# An antibody Fv against a surface loop of ketohydroxyglutarate aldolase

A loop made largely of small residues gives an antibody little hydrophobic bulk to bury, while its exposed backbone groups must find new partners when they lose their water. This was the problem posed by a site on ketohydroxyglutarate aldolase from *Glutamicibacter mishrai*, where such a loop ran between a strand and a helix, bordered by acidic side chains. Every structure and binding outcome described here was computed, not measured.

Target sequence: MSGTQVQIYVITVVATVQPESIVDDLQDHGLRVKQVLAALGQIIGEGSEQAASAVRALDAVESVDAQRTYRALGDPPDEDQP

Starting Fv: VH: QVQLQHSGGGLEQPGGSLRISCAASGFTVSSYAMSWVRQAPGKGLQWVSTIEAGGGSTHYADSVRGRFTVSRDTSKNMVYLQMNSLRVEDTALYYCVKYLYGDEFWGQGTLVTVSS VL: DIQMTQSPATLSVSPGETVTLSCRASQSVRSNLAWYRHKAGQAPMILVSGASNRASGAPARFSGSGYGTEFTLTITSLQSEDFAVYYCLQLYYKPLTFGQGTKVEVK

Backbone model:
Amino acid sequence: MSGTQVQIYVITVVATVQPESIVDDLQDHGLRVKQVLAALGQIIGEGSEQAASAVRALDAVESVDAQRTYRALGDPPDEDQP
Amino acid sequence: QVQLQHSGGGLEQPGGSLRISCAASGFTVSSYAMSWVRQAPGKGLQWVSTIEAGGGSTHYADSVRGRFTVSRDTSKNMVYLQMNSLRVEDTALYYCVKYLYGDEFWGQGTLVTVSS
Amino acid sequence: DIQMTQSPATLSVSPGETVTLSCRASQSVRSNLAWYRHKAGQAPMILVSGASNRASGAPARFSGSGYGTEFTLTITSLQSEDFAVYYCLQLYYKPLTFGQGTKVEVK
Repeated sequence: MSGTQVQIYVITVVATVQPESIVDDLQDHGLRVKQVLAALGQIIGEGSEQAASAVRALDAVESVDAQRTYRALGDPPDEDQP
Repeated sequence: QVQLQHSGGGLEQPGGSLRISCAASGFTVSSYAMSWVRQAPGKGLQWVSTIEAGGGSTHYADSVRGRFTVSRDTSKNMVYLQMNSLRVEDTALYYCVKYLYGDEFWGQGTLVTVSS
Repeated sequence: DIQMTQSPATLSVSPGETVTLSCRASQSVRSNLAWYRHKAGQAPMILVSGASNRASGAPARFSGSGYGTEFTLTITSLQSEDFAVYYCLQLYYKPLTFGQGTKVEVK
């Protein structure tokens, strides 16, 4: 069930907002915050696709991107993910 | 040194159009969110619009949506606010503001007056 | 829209005093709150971002606190340039909304 699978997401914060100021709201929407990259305007979070989708709708969030890179359809990865 | 130089303010009639501008130096406008904030006579500050860093998505206050357009020209390092269908309540001092993740810098503002 | 209510509307004080200004949001904005000083004839100056983070270039006498719906700005040892209007701004919900301002004036 894809909605219950836990993934790592990169959350890009809108530039008018300090990234630290939205951490609690991300967690209230179901992402476990792992790291705040304040100088890059990014937050690394872990959670379900349902949580990522809810976070994507927040006004302070510019984008939410999964870190997982897959080549399961036949292309071997030259640079493996750990 | 960061500077924001305003231009394009003036007097217009209701229903008219005006473009105000903000010339940036000391930074590249597309690397920052650029906002317009206004203050009507005797009133407080009101956010008007933002053009976001990078991809340039735009956002507007409800009172100006459909009438105002924020844009930028990176070759000239300029930010613009195109104001159409002007109303008397759009009379204000308009500030251009540079934002990045808690840091910000304000221009000195340009006056727009809308009266019949 | 999120309403931001500042109190008091006007504060009359002497130089050197310590003052506390209040800002209340109509619903939780978490820590997404900034404070500004606006002196007549000048552009607004950011003092605090993220409710409690003093902005680069803001004097050390300014400090912010709060979370959710209730926020304060404290100014210790008021200087002559601090007699101005102060605004709070919530940055989480669109539209971004300012409070109506607190005027700090000399007694």

Numbering is sequential along each chain. Binder residues carry the prefix VH or VL, and unprefixed residues belong to the target. Each step was made on, and compared with, the best design up to that point, called the working design.

In the starting model, VH Y99 and VL L91 rested against T16, while VH Y101 formed a backbone hydrogen bond with A15. VL R30 made salt bridges with D25 and D28.

## The CDR3 loops and their neighbours

Scoring VL Y92R, in CDR-L3, suggested poorer binding to the target. The tyrosine had lain against I22 and A60 and hydrogen-bonded to D25, whereas the variant could not be placed reliably. Arginine could in principle pair with D25, but it was probably a poor substitute for a ring on the nonpolar pair. The starting design was retained.

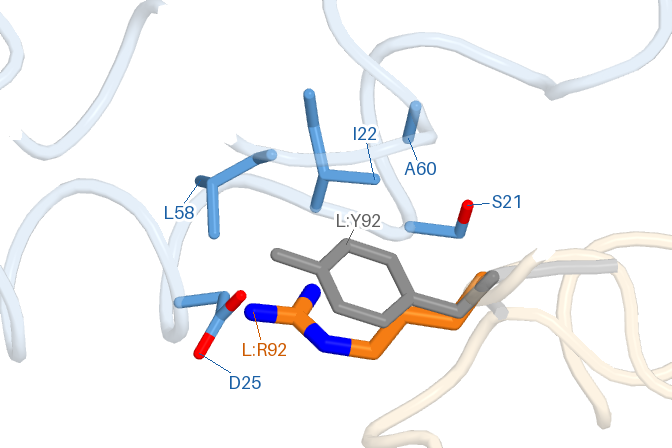
VL Y92R is laid onto the earlier pose near S21, I22, D25 and A60, with the old side chain gray, the new one orange and target residues blue. Each close-up shows one of several predicted models, with close polar atoms joined by dashes; the discussion ignores those that don't recur across predictions.

The predicted outcome of VH Y99S, VH L100P and VL Y92A together was a loss of binding, and they were set aside. They removed the ring against T16 and the ring against I22 and A60, while proline constrained the CDR-H3 backbone near A15. No dependable pose emerged, and any of the three could have contributed.

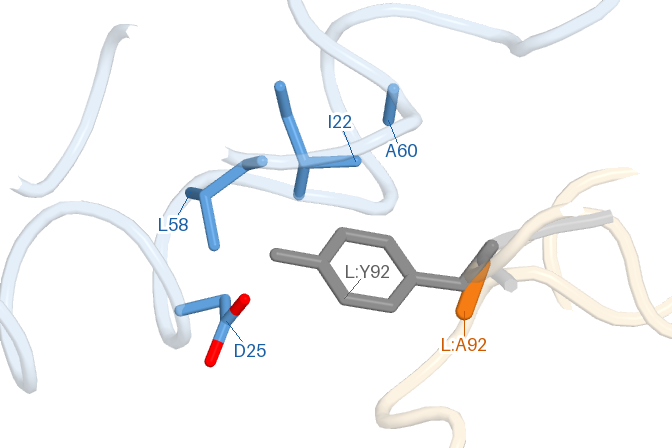
VL Y92A is superposed on the earlier pose beside I22, D25, L58 and A60.

Our model estimated that VL Y93Q did not appreciably change binding. Glutamine settled against D59, which the tyrosine had only grazed, but neighbouring VL Y92 lost its packing on I22 and A60. The two effects may have cancelled, and the tyrosine stayed.

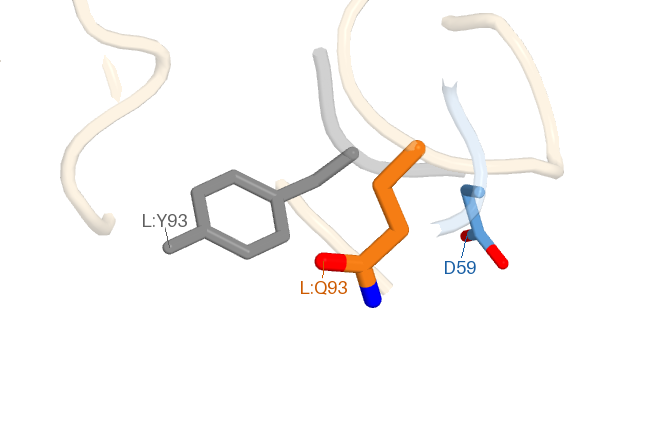
VL Y93Q is shown beside D59.

Introduced into this binder, VH L100Y was a large improvement for predicted binding. This CDR-H3 leucine had scarcely reached A15, whereas tyrosine lay against A39 and hydrogen-bonded to its backbone. A longer, rigid side chain with a polar tip plausibly suited an alanine that left its main chain accessible. Elsewhere, VH Y101 gained packing on V14 and VL S31 a hydrogen bond to Q18. VH E52 lost its packing on V14, VL R30 its packing on D25, and VL K94 its backbone bond to D59. The variant became the working design.

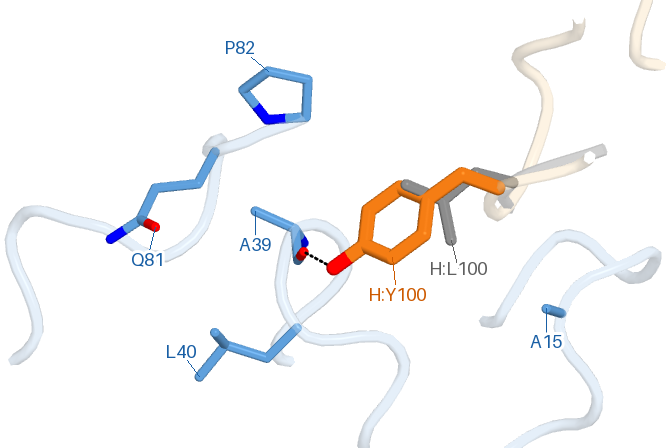
VH L100Y is shown with A15, A39 and L40.

VH Y101H, VH G102T and VL L96I were together expected to weaken the complex, and were not kept. VH Y101 had spanned V13, V14, A15, P19 and G41, bonding to the backbones of V13 and A15. The Fv now sat differently, with the histidine just brushing V17. VH T102 lost the glycine's faint contact with Q18, and VL I96 skimmed D59 instead of T16. Loss of the tyrosine was a plausible cause, although it was not isolated.

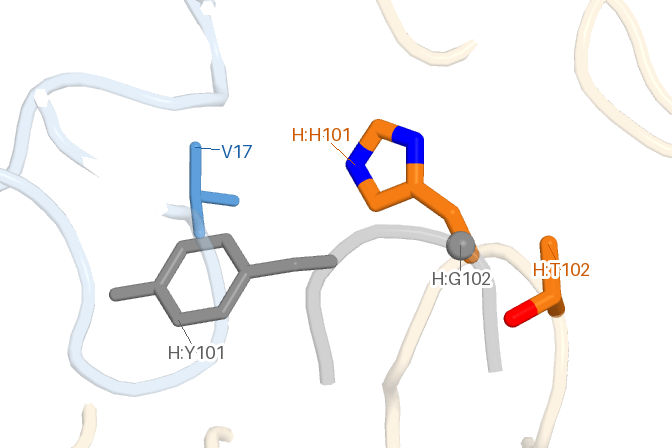
VH Y101H and VH G102T appear near V17, with the old binder laid onto the new pose.

With VH D103V, VL N32H and VL Y92M, the Fv likely ranked far below the working design as a binder, and the set was rejected. VH D103 had made no lasting contact, but VL N32 had packed against V17 and hydrogen-bonded to S21 and the Q18 backbone. VL Y92 had covered V17, I22 and A60 while bonding to D25. Histidine may have fitted the amide's place badly, and methionine lacked the hydroxyl, but there was no reliable pose in which to check either idea.

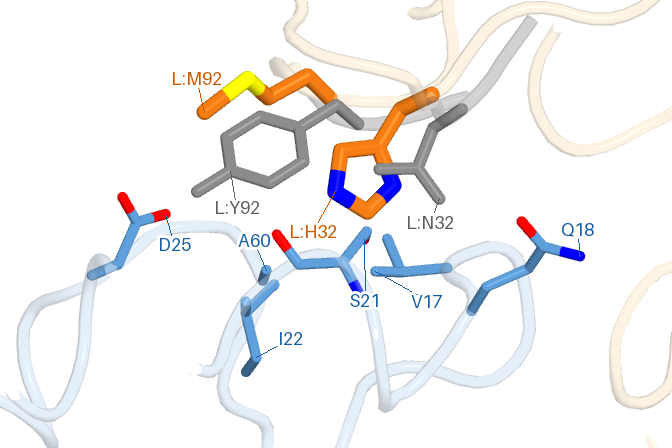
VL Y92M and VL N32H are overlaid on the earlier pose among V17, Q18, S21, I22, D25 and A60.

## CDR-H2 and CDR-L1 at the edges of the site

Scoring VH E52H, VH A53P and VL P95R suggested better binding, and all three entered the working design. In CDR-H2, VH E52 had bonded to the A15 backbone but lain close to the like charge of E62. Histidine touched V14, A15 and T16 only lightly. VH P53 packed against A15, whereas the alanine had merely grazed E62. VL R95, like the proline before it, made no persistent contact, yet adjacent VL K94 gained packing on V14 and a salt bridge to E62. VL Y92 meanwhile lost its hold on I22 and D25. Relief of repulsion, new packing and the salt bridge could all have helped, so no single change could be credited.

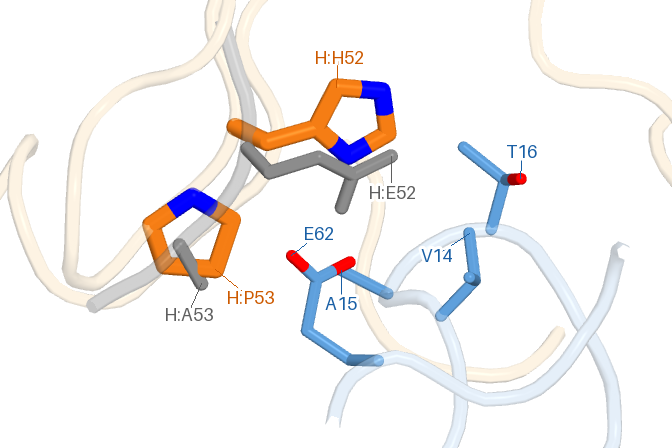
VH E52H and VH A53P are shown with V14, A15, T16 and E62.

The computed outcome of VL R30V was a large loss of binding, so arginine remained. From CDR-L1 it had rested on S21 and formed a salt bridge with D25 in the target helix. Valine offered neither the reach nor the charge, which may explain why the variant found no convincing placement.

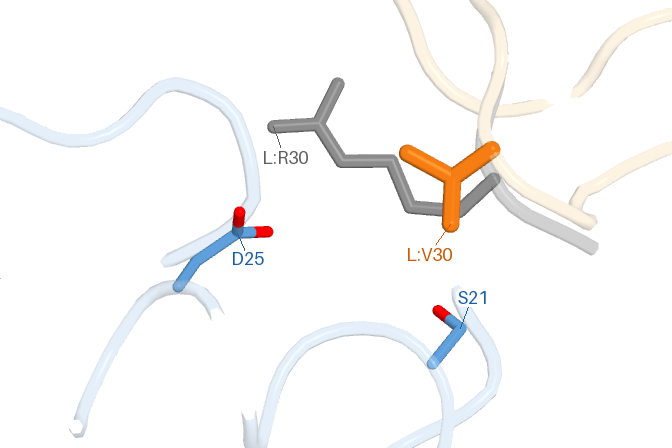
VL R30V is laid onto the earlier pose beside S21 and D25.

## The centre of CDR-H3 and the surrounding VL loops

Our model estimated that VH S57H, VH Y101W and VL K94W greatly diminished binding, and they were discarded. VH S57 had had no stable target partner, but the other changes replaced the tyrosine fitted along V13 to A15 and the lysine paired with E62. The pose was uncertain, leaving crowding by the larger rings and loss of the salt bridge as possible explanations.

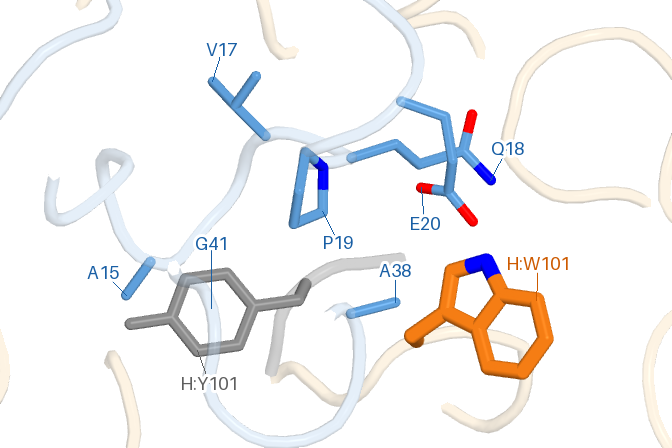
VH Y101W is superposed on the earlier pose near A15, V17, Q18, P19 and G41.

Introduced together, VH Y101W, VL R30K and VL N53H were a severe setback for modelled binding and went no further. Tryptophan lacked the hydroxyl that had presumably bonded to the V13 backbone. Lysine kept the charge facing D25 but not arginine's geometry, and VL N53 in CDR-L2 had by then only skirted Q18. Again no trustworthy pose resulted. The shared tryptophan was suspect, but it was never tested alone.

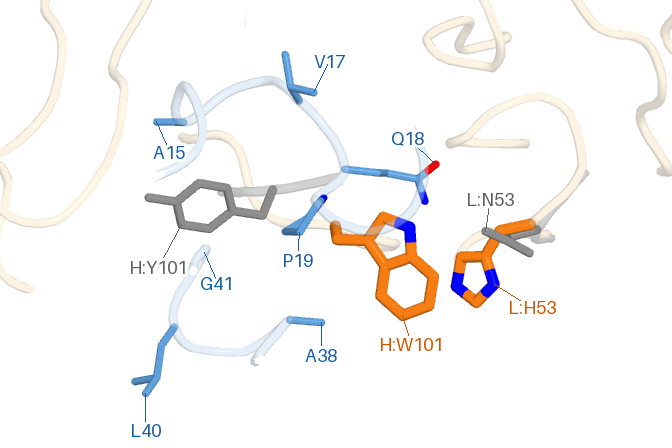
VH Y101W and VL N53H are overlaid on the earlier pose with A15, Q18, P19, L40 and G41.

VL G50Y, VL Y93H and VL K94F were expected to weaken the complex greatly, and were not adopted. The CDR-L2 glycine had sat at the fringe of Q18. In an altered pose, its replacement met Q35 and L37 and bonded to the V36 backbone. The two CDR-L3 positions gave up D59, V14 and E62 for glancing contact with A39. The new contacts apparently did not compensate for the arrangement that was lost.

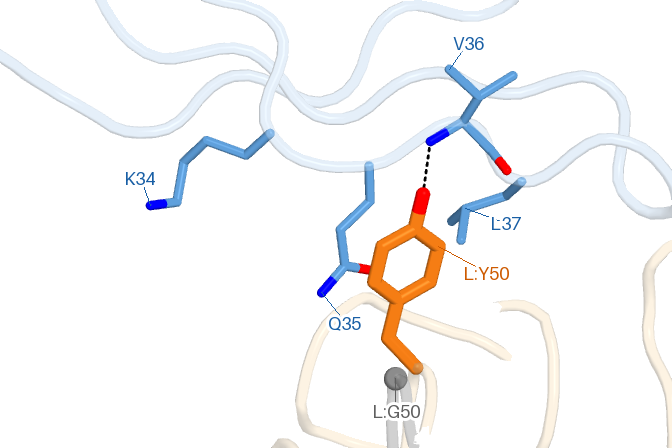
VL G50Y appears with K34, Q35, V36 and L37, with the old binder laid onto the new pose.

With VH S57R, VL Y93E and VL K94D, predicted binding fell far below that of the working design, which stood. VH S57 had not engaged the target, but VL Y93 had leaned on D59, and VL K94 on V14 while pairing with E62. The variant had no well-defined pose. In the old one, both new carboxylates would have faced acidic residues, making repulsion a likely contributor.

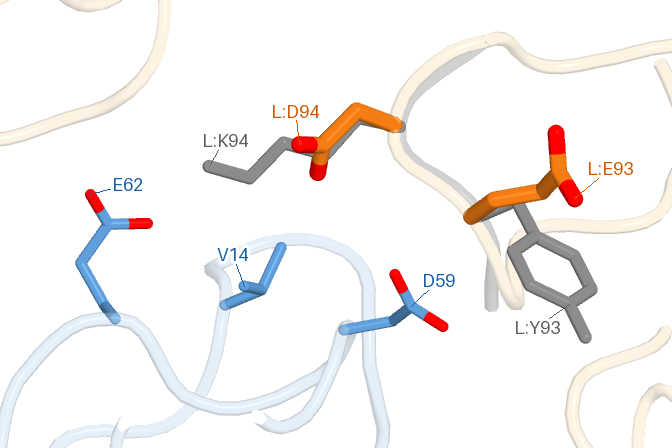
VL K94D and VL Y93E are laid onto the earlier pose near V14, D59 and E62.

## Contacts along the target loop and helix

Scoring VH P53D suggested much poorer binding, and proline was kept. Its packing against A15 dwindled to a marginal touch with aspartate. That small difference hardly explained so large an effect. Lost rigidity in CDR-H2, or a negative charge in the vicinity of E62, may also have mattered.

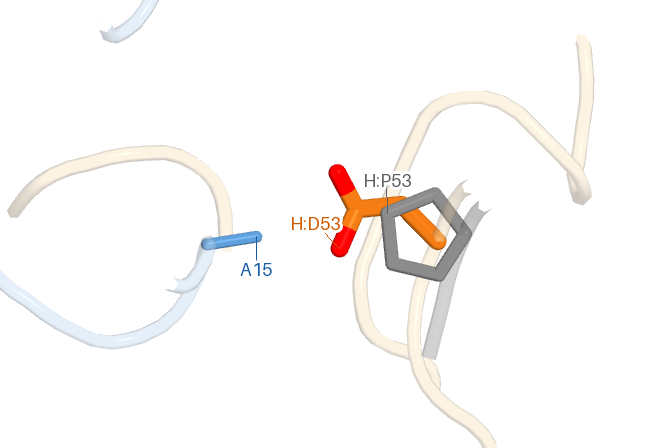
VH P53D is shown beside A15.

The predicted outcome of VL R30I was a large loss of binding, and the change was dropped. It removed the arginine that had contacted S21 and D25, and left the Fv without a reliable position. Since valine had fared similarly, a branched nonpolar side chain seemed unable to replace a long, cationic one at this helix.

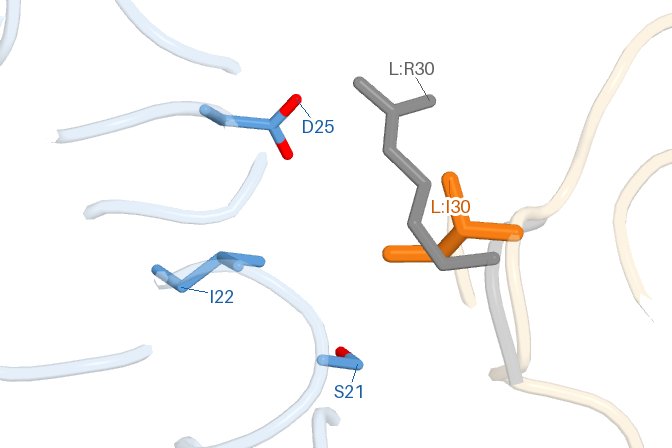
VL R30I is superposed on the earlier pose beside S21, I22 and D25.

Our model estimated that VH A33F, VH G102A and VL Y92S sharply diminished binding, so none was retained. VH A33, in CDR-H1, had lightly touched A15 and T16, as VH G102 had T16 and Q18. Enlarging them may have crowded the target loop, while serine removed the ring against A60. Without a credible pose or single changes, these causes could not be separated.

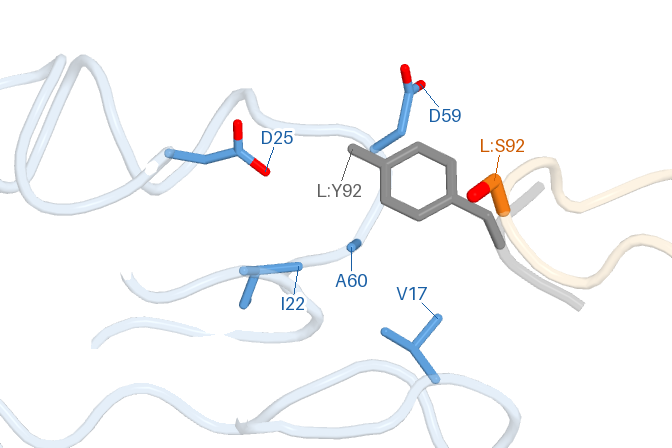
VL Y92S is overlaid on the earlier pose among V17, I22, D25, D59 and A60.

Introduced into the same design, VH A33D, VH S57N and VL Y92A were a major setback for predicted binding and were abandoned. The pose was unresolved, but aspartate would have brought a charge beside A15 and T16, and alanine removed the ring on A60. VH S57 had no steady contact to lose. Shortening VL Y92 had again accompanied a decline, though always alongside other changes.

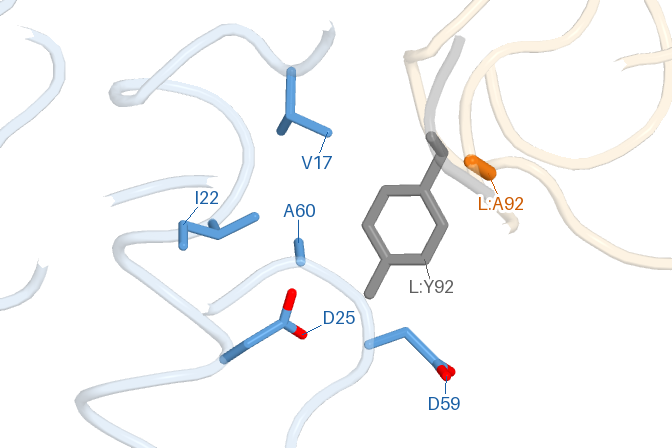
VL Y92A is laid onto the earlier pose among V17, I22, D25, D59 and A60.

VH S31D, VL S31T and VL Y93Q were expected to weaken the complex considerably, and the working design was unchanged. VL S31 had hydrogen-bonded to Q18, whereas threonine only brushed Q18 and S21, and VL R30 lost its packing on S21. The added methyl may have disturbed CDR-L1. VL Q93 traded packing on D59 for slight contact with it and T16, and VH position 31 stayed disengaged. VL Y93Q had been neutral earlier, but in a different background, so it could not be excluded.

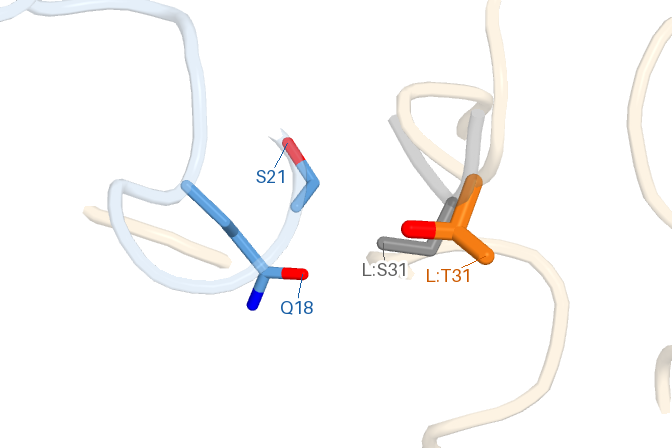
VL S31T is shown with Q18 and S21.

With VH Y101R, VL G50S and VL Y92W, the Fv likely ranked far below the working design as a binder, and the variant was declined. VL S50 gained a hydrogen bond to Q18, and VL W92 reached V17 and I22 as well as A60. VH R101 still contacted A15, P19 and G41 and added a backbone bond to Q18, but relinquished V13 and V14. VL S31 also lost its bond to Q18, and VL R30 its packing on S21. These losses, perhaps with the cost of burying a charge, appeared to outweigh the additions.

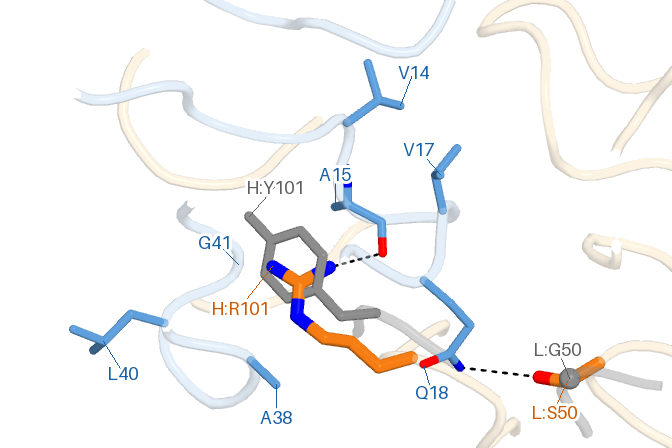
VH Y101R and VL G50S are shown with V14, A15, V17, Q18 and G41.

## The interface as a whole

The best design carried VH L100Y, VH E52H, VH A53P and VL P95R. It was predicted to bind far better than the starting Fv, with moderate confidence in the modelled interface.

Final Fv: VH: QVQLQHSGGGLEQPGGSLRISCAASGFTVSSYAMSWVRQAPGKGLQWVSTIHPGGGSTHYADSVRGRFTVSRDTSKNMVYLQMNSLRVEDTALYYCVKYYYGDEFWGQGTLVTVSS VL: DIQMTQSPATLSVSPGETVTLSCRASQSVRSNLAWYRHKAGQAPMILVSGASNRASGAPARFSGSGYGTEFTLTITSLQSEDFAVYYCLQLYYKRLTFGQGTKVEVK

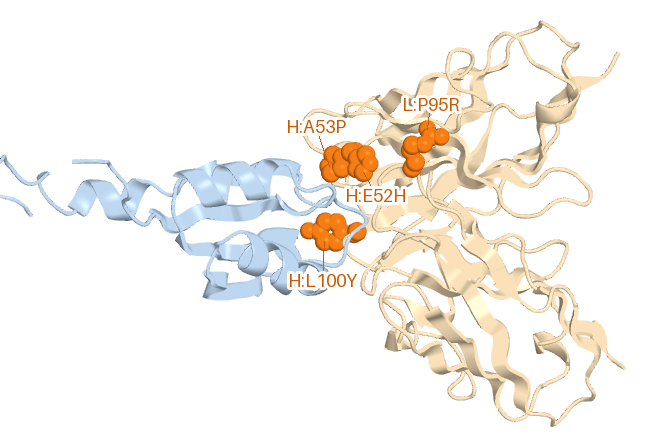
The whole final complex is shown with the target pale blue, the binder pale orange and the side chains that differ from the start as orange spheres.

The predictions favoured a row of CDR-H3 tyrosines, whose rings could cover small residues while their hydroxyls reached exposed backbone. VH Y99 lay on T16, VH Y100 on A39, and VH Y101 along V13 to A15, with VH Y100 the only gain traced to a single change. At the acidic edges they favoured long, basic side chains, VL R30 for D25 and, on less direct evidence, VL K94 for E62. Small polar residues at VL S31 and VL N32 served Q18 and S21, while VH P53, VL L91, VL Y92 and VL Y93 supplied packing.

Single changes argued against branched nonpolar residues at VL 30, aspartate at VH 53 and arginine at VL 92. More tentatively, combined changes argued against acids facing D59 or E62, against replacing VH Y101, and against enlarging VH A33, VH G102, VL S31 or VL G50 beside the target loop.